The target is the bleomycin resistance protein from Bacteroidota: MLTDIIPKLPMRDKNVTRAFYIDKLGFKEIGDYEAYLMVRKDTIEIHFFEFKELNPKENYGQVYIRTNGIDDFYQTLLDYKIKIHPNGKLESKPWGQKEFSLLDPDTNLLTFGQSI

The starting design is a minibinder of 74 residues: NNVEAFKQKPATLEELEKLAEELGEDLYVAPPSKDPNVKIAVALVEEEGAVFFFYYQKVGDEYKLIEMELYEDQ

The two are predicted to dock like this:
């Protein structure tokens, strides 16, 4: 029986990634190894591998995160003054999800969705 | 535009932080890591498709710019 899936995303600098996910998005650090960082928020776990020479324009890292509190989470991020691009602002989509998206400092794409 | 403002290479981290606030752009500043005297700041100018990496070195009570990398659409 498979039990979990955990995305692995690139990071250029561990401390930049830590500052974003913990200080801005409210994740907690659950592991710190050489060239590797592990964070968790609620039941969502994300890992990062170090890629110091990553060109952010060539990064296709993405995750889709389901939530049941999307309005409150979105408002929390606005209160922290995280800029959300107009194309990623919170809205209902034709596929039955209310979604918003944002980029992390390495241009990984995070999409958050809630069933309408 | 905001990309041209950041291209002026703010000489100190304090100036970069002030500029980002004035422009309404996100700036992510990390504490020192491998080099305890160097901070990294990342500016995402998403509407222009540009990403800046700024490197500031501690000199006395200030952090002074030592390097900037820019990635933008061609």
């Amino acid at each position: 029986m498979l039990t979990d899936i955990i995305p692995k995303l690139p990071m250029r600098d561990k401390n930049v990634t830590r500052a974003f996910y913990i200080d801005k998005l409210g994740f907690k650090e659950i592991g710190d190894y050489e060239a590797y960082l592990m964070v968790r928020k609620d039941t969502i776990e994300i890992h990062f591998f170090e890629f110091k020479e990553l060109n952010p324009k060539e990064n296709y890292g993405q995750v889709y995160i389901r939530t049941n509190g999307i309005d409150d989470f979105y408002q929390t991020l606005l209160d922290y003054k995280i800029k959300i691009h107009p194309n990623g602002k919170l809205e209902s989509k034709p596929w039955g999800q209310k979604e918003f998206s944002l980029l992390d400092p390495d241009t990984n794409l995070l999409t958050f969705g809630q069933s309408i | 535009n905001n990309v041209e403002a950041f291209k002026q290479k703010p000489a100190t981290l304090e100036e970069l932080e002030k500029l980002a606030e004035e422009l309404g752009e996100d700036l992510y500043v990390a504490p020192p890591s491998k080099d305890p005297n160097v901070k990294i700041a990342v500016a995402l100018v998403e509407e222009e498709g540009a990403v800046f990496f700024f490197y500031y070195q501690k000199v006395g009570d200030e952090y002074k710019l030592i390097e900037m990398e820019l990635y933008e659409d061609q």

The binder's strands lie against a nonpolar patch formed by target V16, F20, L103 and P105. Around it are target R12, D13 and N15, a loop carrying K52, P56 and K57, and another carrying K83, H85 and P86. All structures and binding changes here are computed predictions, not experimental observations.

## Round 1

In a binder loop, G24 grazes target K83, while D26 rests against that lysine and hydrogen-bonds to its backbone. Would G24->E + D26->Q be preferred over the starting design for engaging the target?

No, the starting design is predicted to bind far better, and the variant has no reliable placement on the target. The loop may need glycine's flexibility or aspartate's short reach, but the pair does not separate these possibilities.

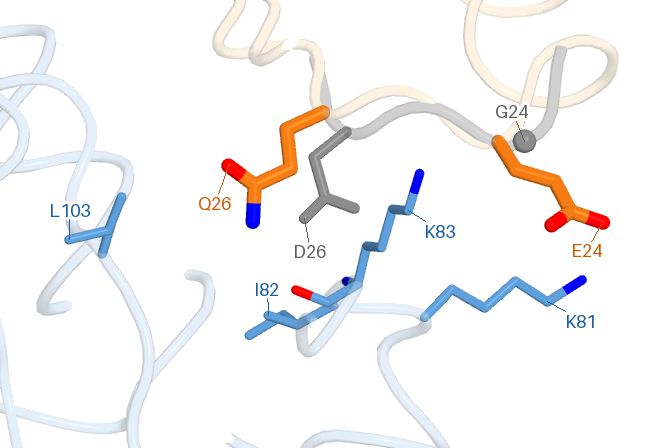
G24->E + D26->Q is overlaid on the earlier pose, with old side chains gray, new ones orange, and target K81, I82, K83 and L103 blue. Throughout, dashed lines are the polar contacts of just the one model drawn; some don't hold up in repeat predictions, and the text doesn't count them.

## Round 2

Binder D26 holds the backbone of target K83, and I40, on the second strand, lies against target D13 and V16. Does D26->Y + I40->R help, hurt or make no difference?

It hurts predicted binding badly, and no trustworthy complex emerges. Arginine might seem a partner for target D13, but it also brings a long, charged side chain to nonpolar V16. That mismatch or the loss of the binder's aspartate could be responsible.

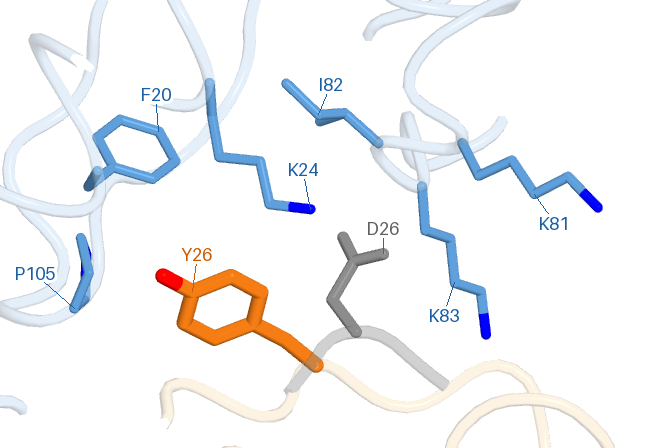
D26->Y is overlaid on the earlier pose near target F20, K24, I82 and K83.

## Round 3

On the binder's strands, L44 contacts target L103, Y55 only brushes target R12, and E69 forms a salt bridge with that arginine. Would dropping L44->I + Y55->F + E69->S from consideration mean missing a better binder?

No, predicted binding declines sharply, leaving the binder's position uncertain. Serine has neither the charge nor the length to keep the salt bridge, a plausible cause, although the two conservative mutations may also contribute.

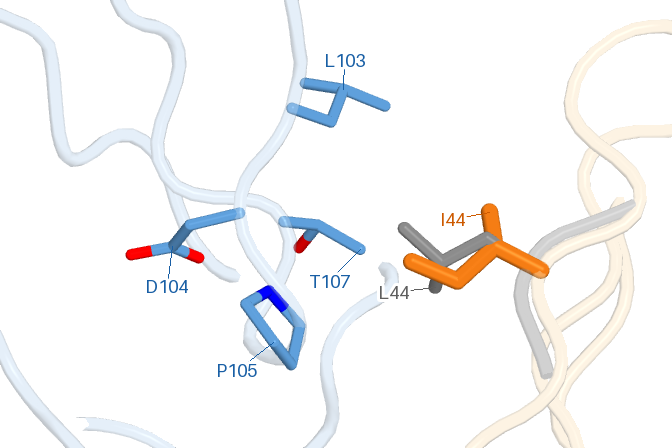
L44->I appears on the earlier pose beside target L103, D104, P105 and T107.

## Round 4

Binder Y28, on the first strand, covers target F20 and P105, close to where D26 meets target K83. Would D26->H + Y28->A be a stronger or a weaker candidate?

Much weaker, by prediction, with no dependable bound arrangement. Alanine cannot cover the surface that an aromatic ring does, so lost nonpolar packing is a reasonable guess, though histidine's share is unknown.

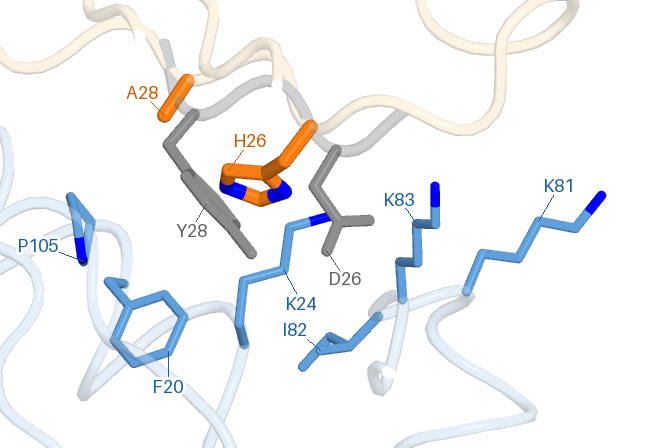
D26->H + Y28->A is superimposed on the earlier pose, facing target F20, K24, K83 and P105.

## Round 5

Binder I40 sits against target D13 and V16, and G49, on the third strand, makes a backbone hydrogen bond to target K57. Would I40->N + G49->R be preferred over the best design so far?

No, the starting design has a large predicted advantage, and the variant cannot be placed with confidence. Asparagine probably suits the valine less well than isoleucine does, while arginine may crowd the glycine's site or repel target K57.

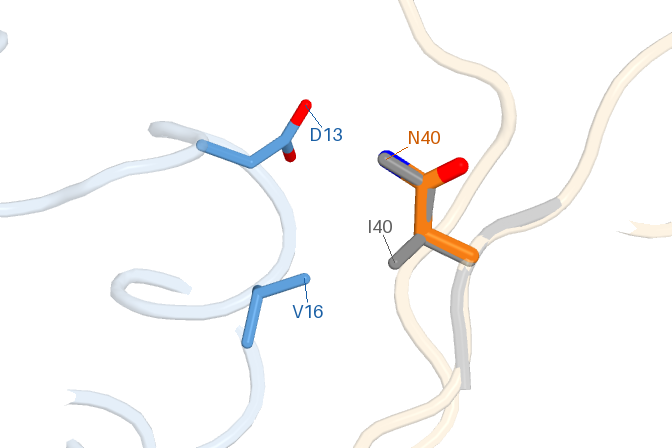
I40->N is set on the earlier pose next to target D13 and V16.

## Round 6

Binder L44 leans on target L103, and E47, in the following loop, touches target H85. Is L44->H + E47->D helpful, harmful or neutral?

Very harmful to predicted binding, with no clear docking position. One likely cost is putting polar histidine against a target leucine, though this round alone cannot clear the shorter acid.

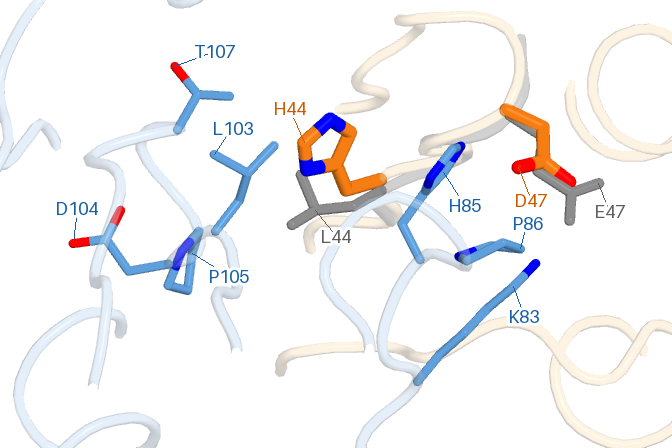
L44->H + E47->D is overlaid on the earlier pose among target K83, H85, P86 and L103.

## Round 7

Small A30, on the binder's first strand, fits against target N15 and V16, and F53, on the third, meets target R12 and P56. Would discarding A30->Y + F53->Y mean losing a better binder?

No, computed binding falls steeply, and the complex is too uncertain to interpret. There may be no room for a ring where alanine meets the target helix, or the added hydroxyl at position 53 may be poorly accommodated.

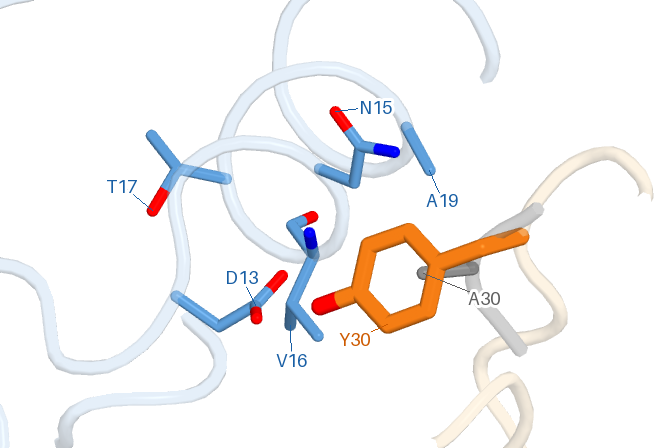
A30->Y appears on the earlier pose by target D13, N15, V16 and A19.

## Round 8

In the binder's loops, K34 lies near the like charge of target K52, and E46 rests on target H85 and L103. Does K34->D + E46->P make a stronger or a weaker candidate?

Stronger, the prediction says, and both mutations are carried forward. D34 only grazes target K52, while P46 settles against target K83 and P86. Binder E47 gains a salt bridge to K83 and contact with P86, and Y28 reaches target K24. Relief of charge repulsion and a stiffer loop could both contribute.

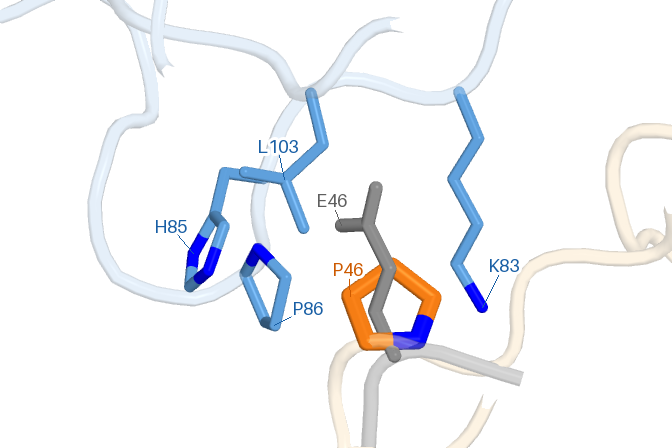
E46->P is shown with target K83, H85, P86 and L103.

## Round 9

Binder V45 has no steady target contact, E47 now engages target K83 and P86, and F53 lies on target R12 and P56. Would V45->L + E47->D + F53->W be preferred over the best design so far?

Yes, it is predicted to bind better, and all three mutations stay. W53 spreads over target R12, D13 and V16, D47 keeps the salt bridge but leaves P86, and L45 still has no steady partner. Binder L44 loses a contact with target P105.

The broader ring may fill this part of the site better, though its effect is not isolated. E47->D is evidently tolerable here, which casts more suspicion on L44->H in round 6.

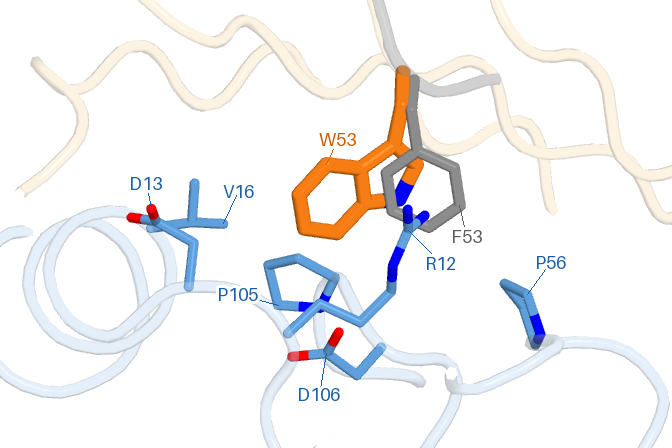
F53->W is shown among target R12, D13, V16, P56 and P105.

## Round 10

Binder P46 nestles against target K83 and P86, while Y55 has only marginal contact with target R12. Does P46->W + Y55->E help, hurt or change nothing?

It hurts greatly in the prediction, and no credible bound position remains. Tryptophan adds bulk and removes proline's restraint on the loop. Tyrosine 55 might also support the binder's own fold, since both variants replacing it fare poorly.

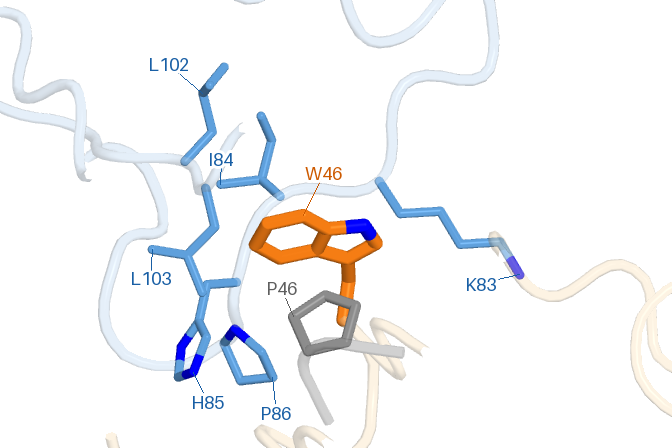
P46->W is shown near target K83, H85, P86 and L103.

## Round 11

Binder D26 touches target I82 and K83 and bonds to the latter's backbone, D47 pairs with K83, and W53 covers target R12, D13 and V16. Would setting aside D26->Y + D47->Q + W53->E mean overlooking a better binder?

No, predicted binding declines. Y26 lies against target F20, K81 and I82, Q47 touches P86, and E53 forms a salt bridge with R12. Binder Y28 leaves target K24 for contacts with L103 and D104, and binder V42 loses target V16 and P105. The new interactions apparently do not repay the lost central packing and links to K83.

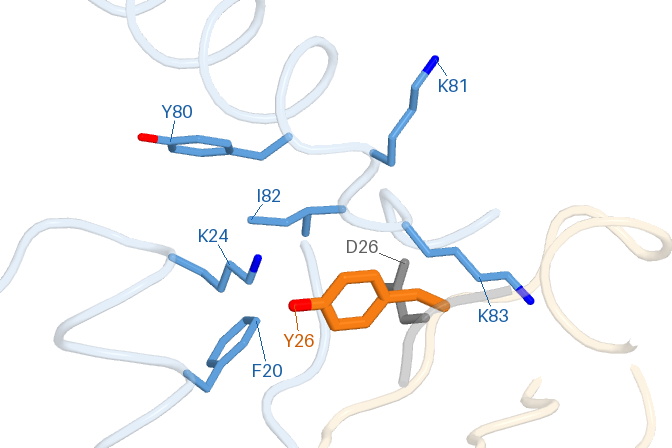
D26->Y is shown beside target F20, K81, I82 and K83.

## Round 12

Binder E25, in a loop, forms a salt bridge with target K83, as E69, on the fourth strand, does with target R12. Is E25->Y + E69->I a stronger or a weaker candidate?

Far weaker, as modelled. Y25 still lies against K83 but cannot pair with its charge, and I69 scarcely reaches R12. Binder D26 also abandons target I82 and K83 for a salt bridge with K24. This suggests that the target's basic residues are better served by acids than by uncharged bulk, in keeping with round 3.

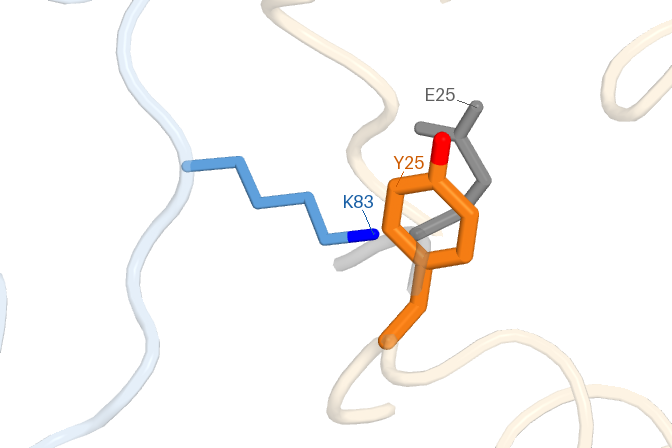
E25->Y is shown with target K83.

## Round 13

Binder W53 covers target R12, D13 and V16. On the fourth strand, Y71 lies along target N55, P56 and K57, and E72 just brushes K57. Would W53->R + Y71->L + E72->R be favored over the best design so far?

No, the round 9 design is expected to bind far better, and the variant finds no convincing placement. Removing aromatic surface while adding positive charge near target R12 and K57 probably costs both packing and electrostatic attraction.

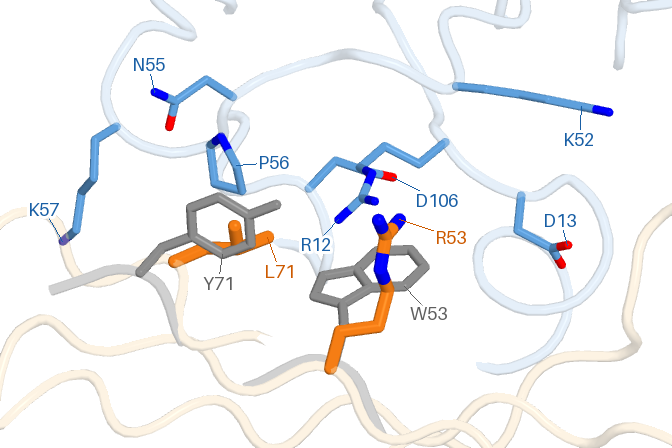
W53->R + Y71->L is overlaid on the earlier pose with target R12, D13, N55, P56 and K57.

## Round 14

Binder E25 pairs with target K83, and V42, on the second strand, sits against target V16 and P105. How does E25->D + V42->I rate: helpful, harmful or neutral?

Harmful to predicted binding, by a wide margin. Yet D25 keeps the salt bridge and I42 keeps the same neighbors, so the contacts do not explain the loss.

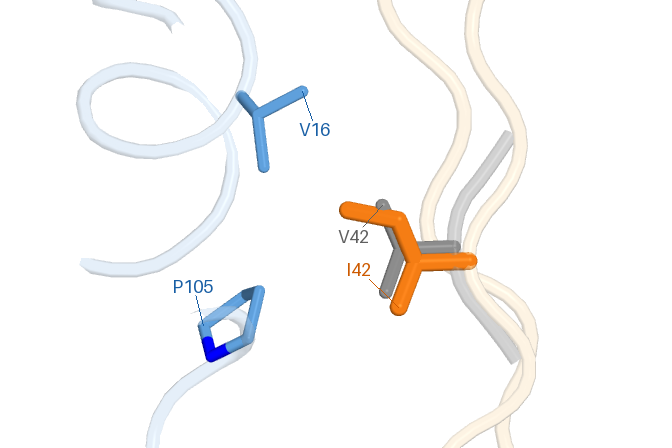
V42->I is shown against target V16 and P105.

## Round 15

Binder D26 engages target I82 and K83, L44 meets target L103, and A50, on the third strand, skims target K57. Would omitting D26->E + L44->V + A50->I mean passing over a better binder?

No, modelled binding is much poorer. E26 turns to a salt bridge with target K24, V44 stays on L103, and I50 has no steady contact. Despite some new contacts elsewhere, binder Y28 loses target P105, D47 loses its bridge to K83, and G49 loses its hydrogen bond to K57. Such scattered changes suggest that the whole binder shifts to a less favorable position.

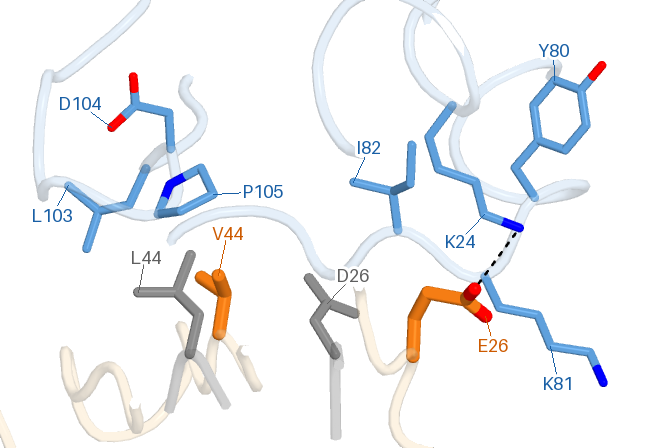
D26->E + L44->V is shown with target K24, I82, L103 and P105.

## Round 16

Binder P32, in a loop, lightly touches target D13 and N15, and V38, on the second strand, has no steady target contact. Would P32->S + V38->I be a stronger or a weaker candidate?

Stronger, according to the prediction, and both mutations are kept. Neither new residue gains a contact, but neighboring binder S33 now hydrogen-bonds to target D13 through its backbone and side chain. Removing proline may let the loop adopt this shape, although a contribution from I38 cannot be excluded.

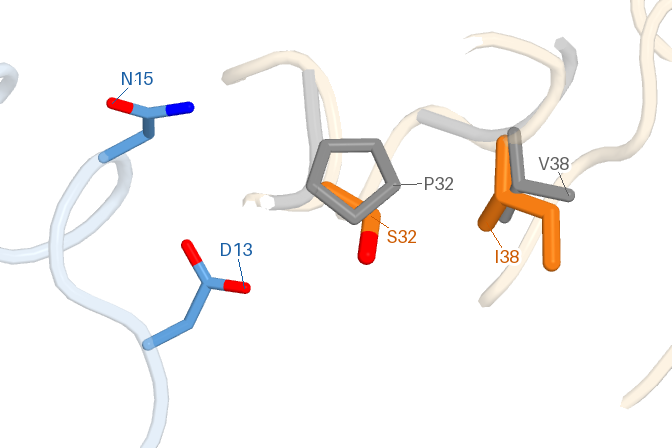
P32->S + V38->I is shown with target D13 and N15.

## What the predictions favor

The best design overall comes from round 16: NNVEAFKQKPATLEELEKLAEELGEDLYVAPSSDDPNIKIAVALLPDEGAVFWFYYQKVGDEYKLIEMELYEDQ

It carries P32->S + K34->D + V38->I + V45->L + E46->P + E47->D + F53->W. It is predicted to bind far better than the start, with a confidently modelled interface.

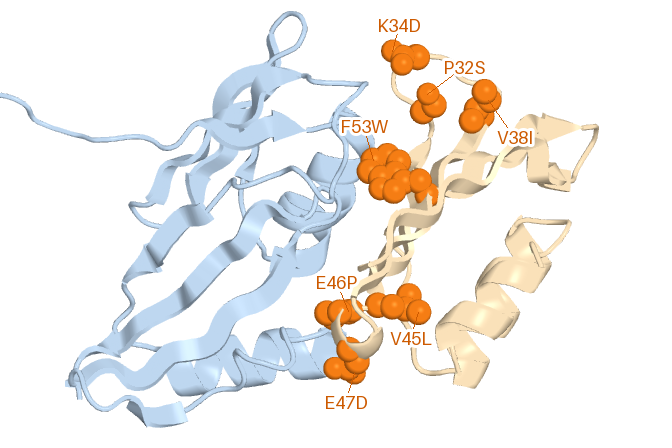
The final complex shows the target in pale blue and the binder in pale orange, with side chains that differ from the start as orange spheres.

Because every round combines mutations, preferences at single positions are inferences. The predictions favor a nonpolar binder face, with small A30 against target N15 and V16, and aliphatic I40, V42 and L44 across V16, P105 and L103. Aromatic residues flank it: binder Y28 on target F20, K24 and P105, W53 on R12, D13 and V16, and Y71 along N55 to K57.

Around the edge, they favor binder acids facing target bases: E25 and D47 with K83, E69 with R12, and D73 with K57. Binder D34 ends up paired with target K52, despite the like charges of target D13 and E50 nearby. Hydrogen bonds run from binder P31, S33 and G49 to target N15, D13 and K57, respectively. Proline appears to suit the binder loop at 46, and serine the loop at 32.

The predictions argue against polar or charged replacements in the binder's nonpolar face, removing its aromatic rings or salt bridges, adding bulk at 30 or 46, and placing positive charge near the target's bases. Every variant replacing binder D26 also loses ground, although it is not among the final design's main contacts. Even conservative changes at 25, 42 and 44 occur in variants with much weaker predicted binding, so the original side chains are the safer choice there.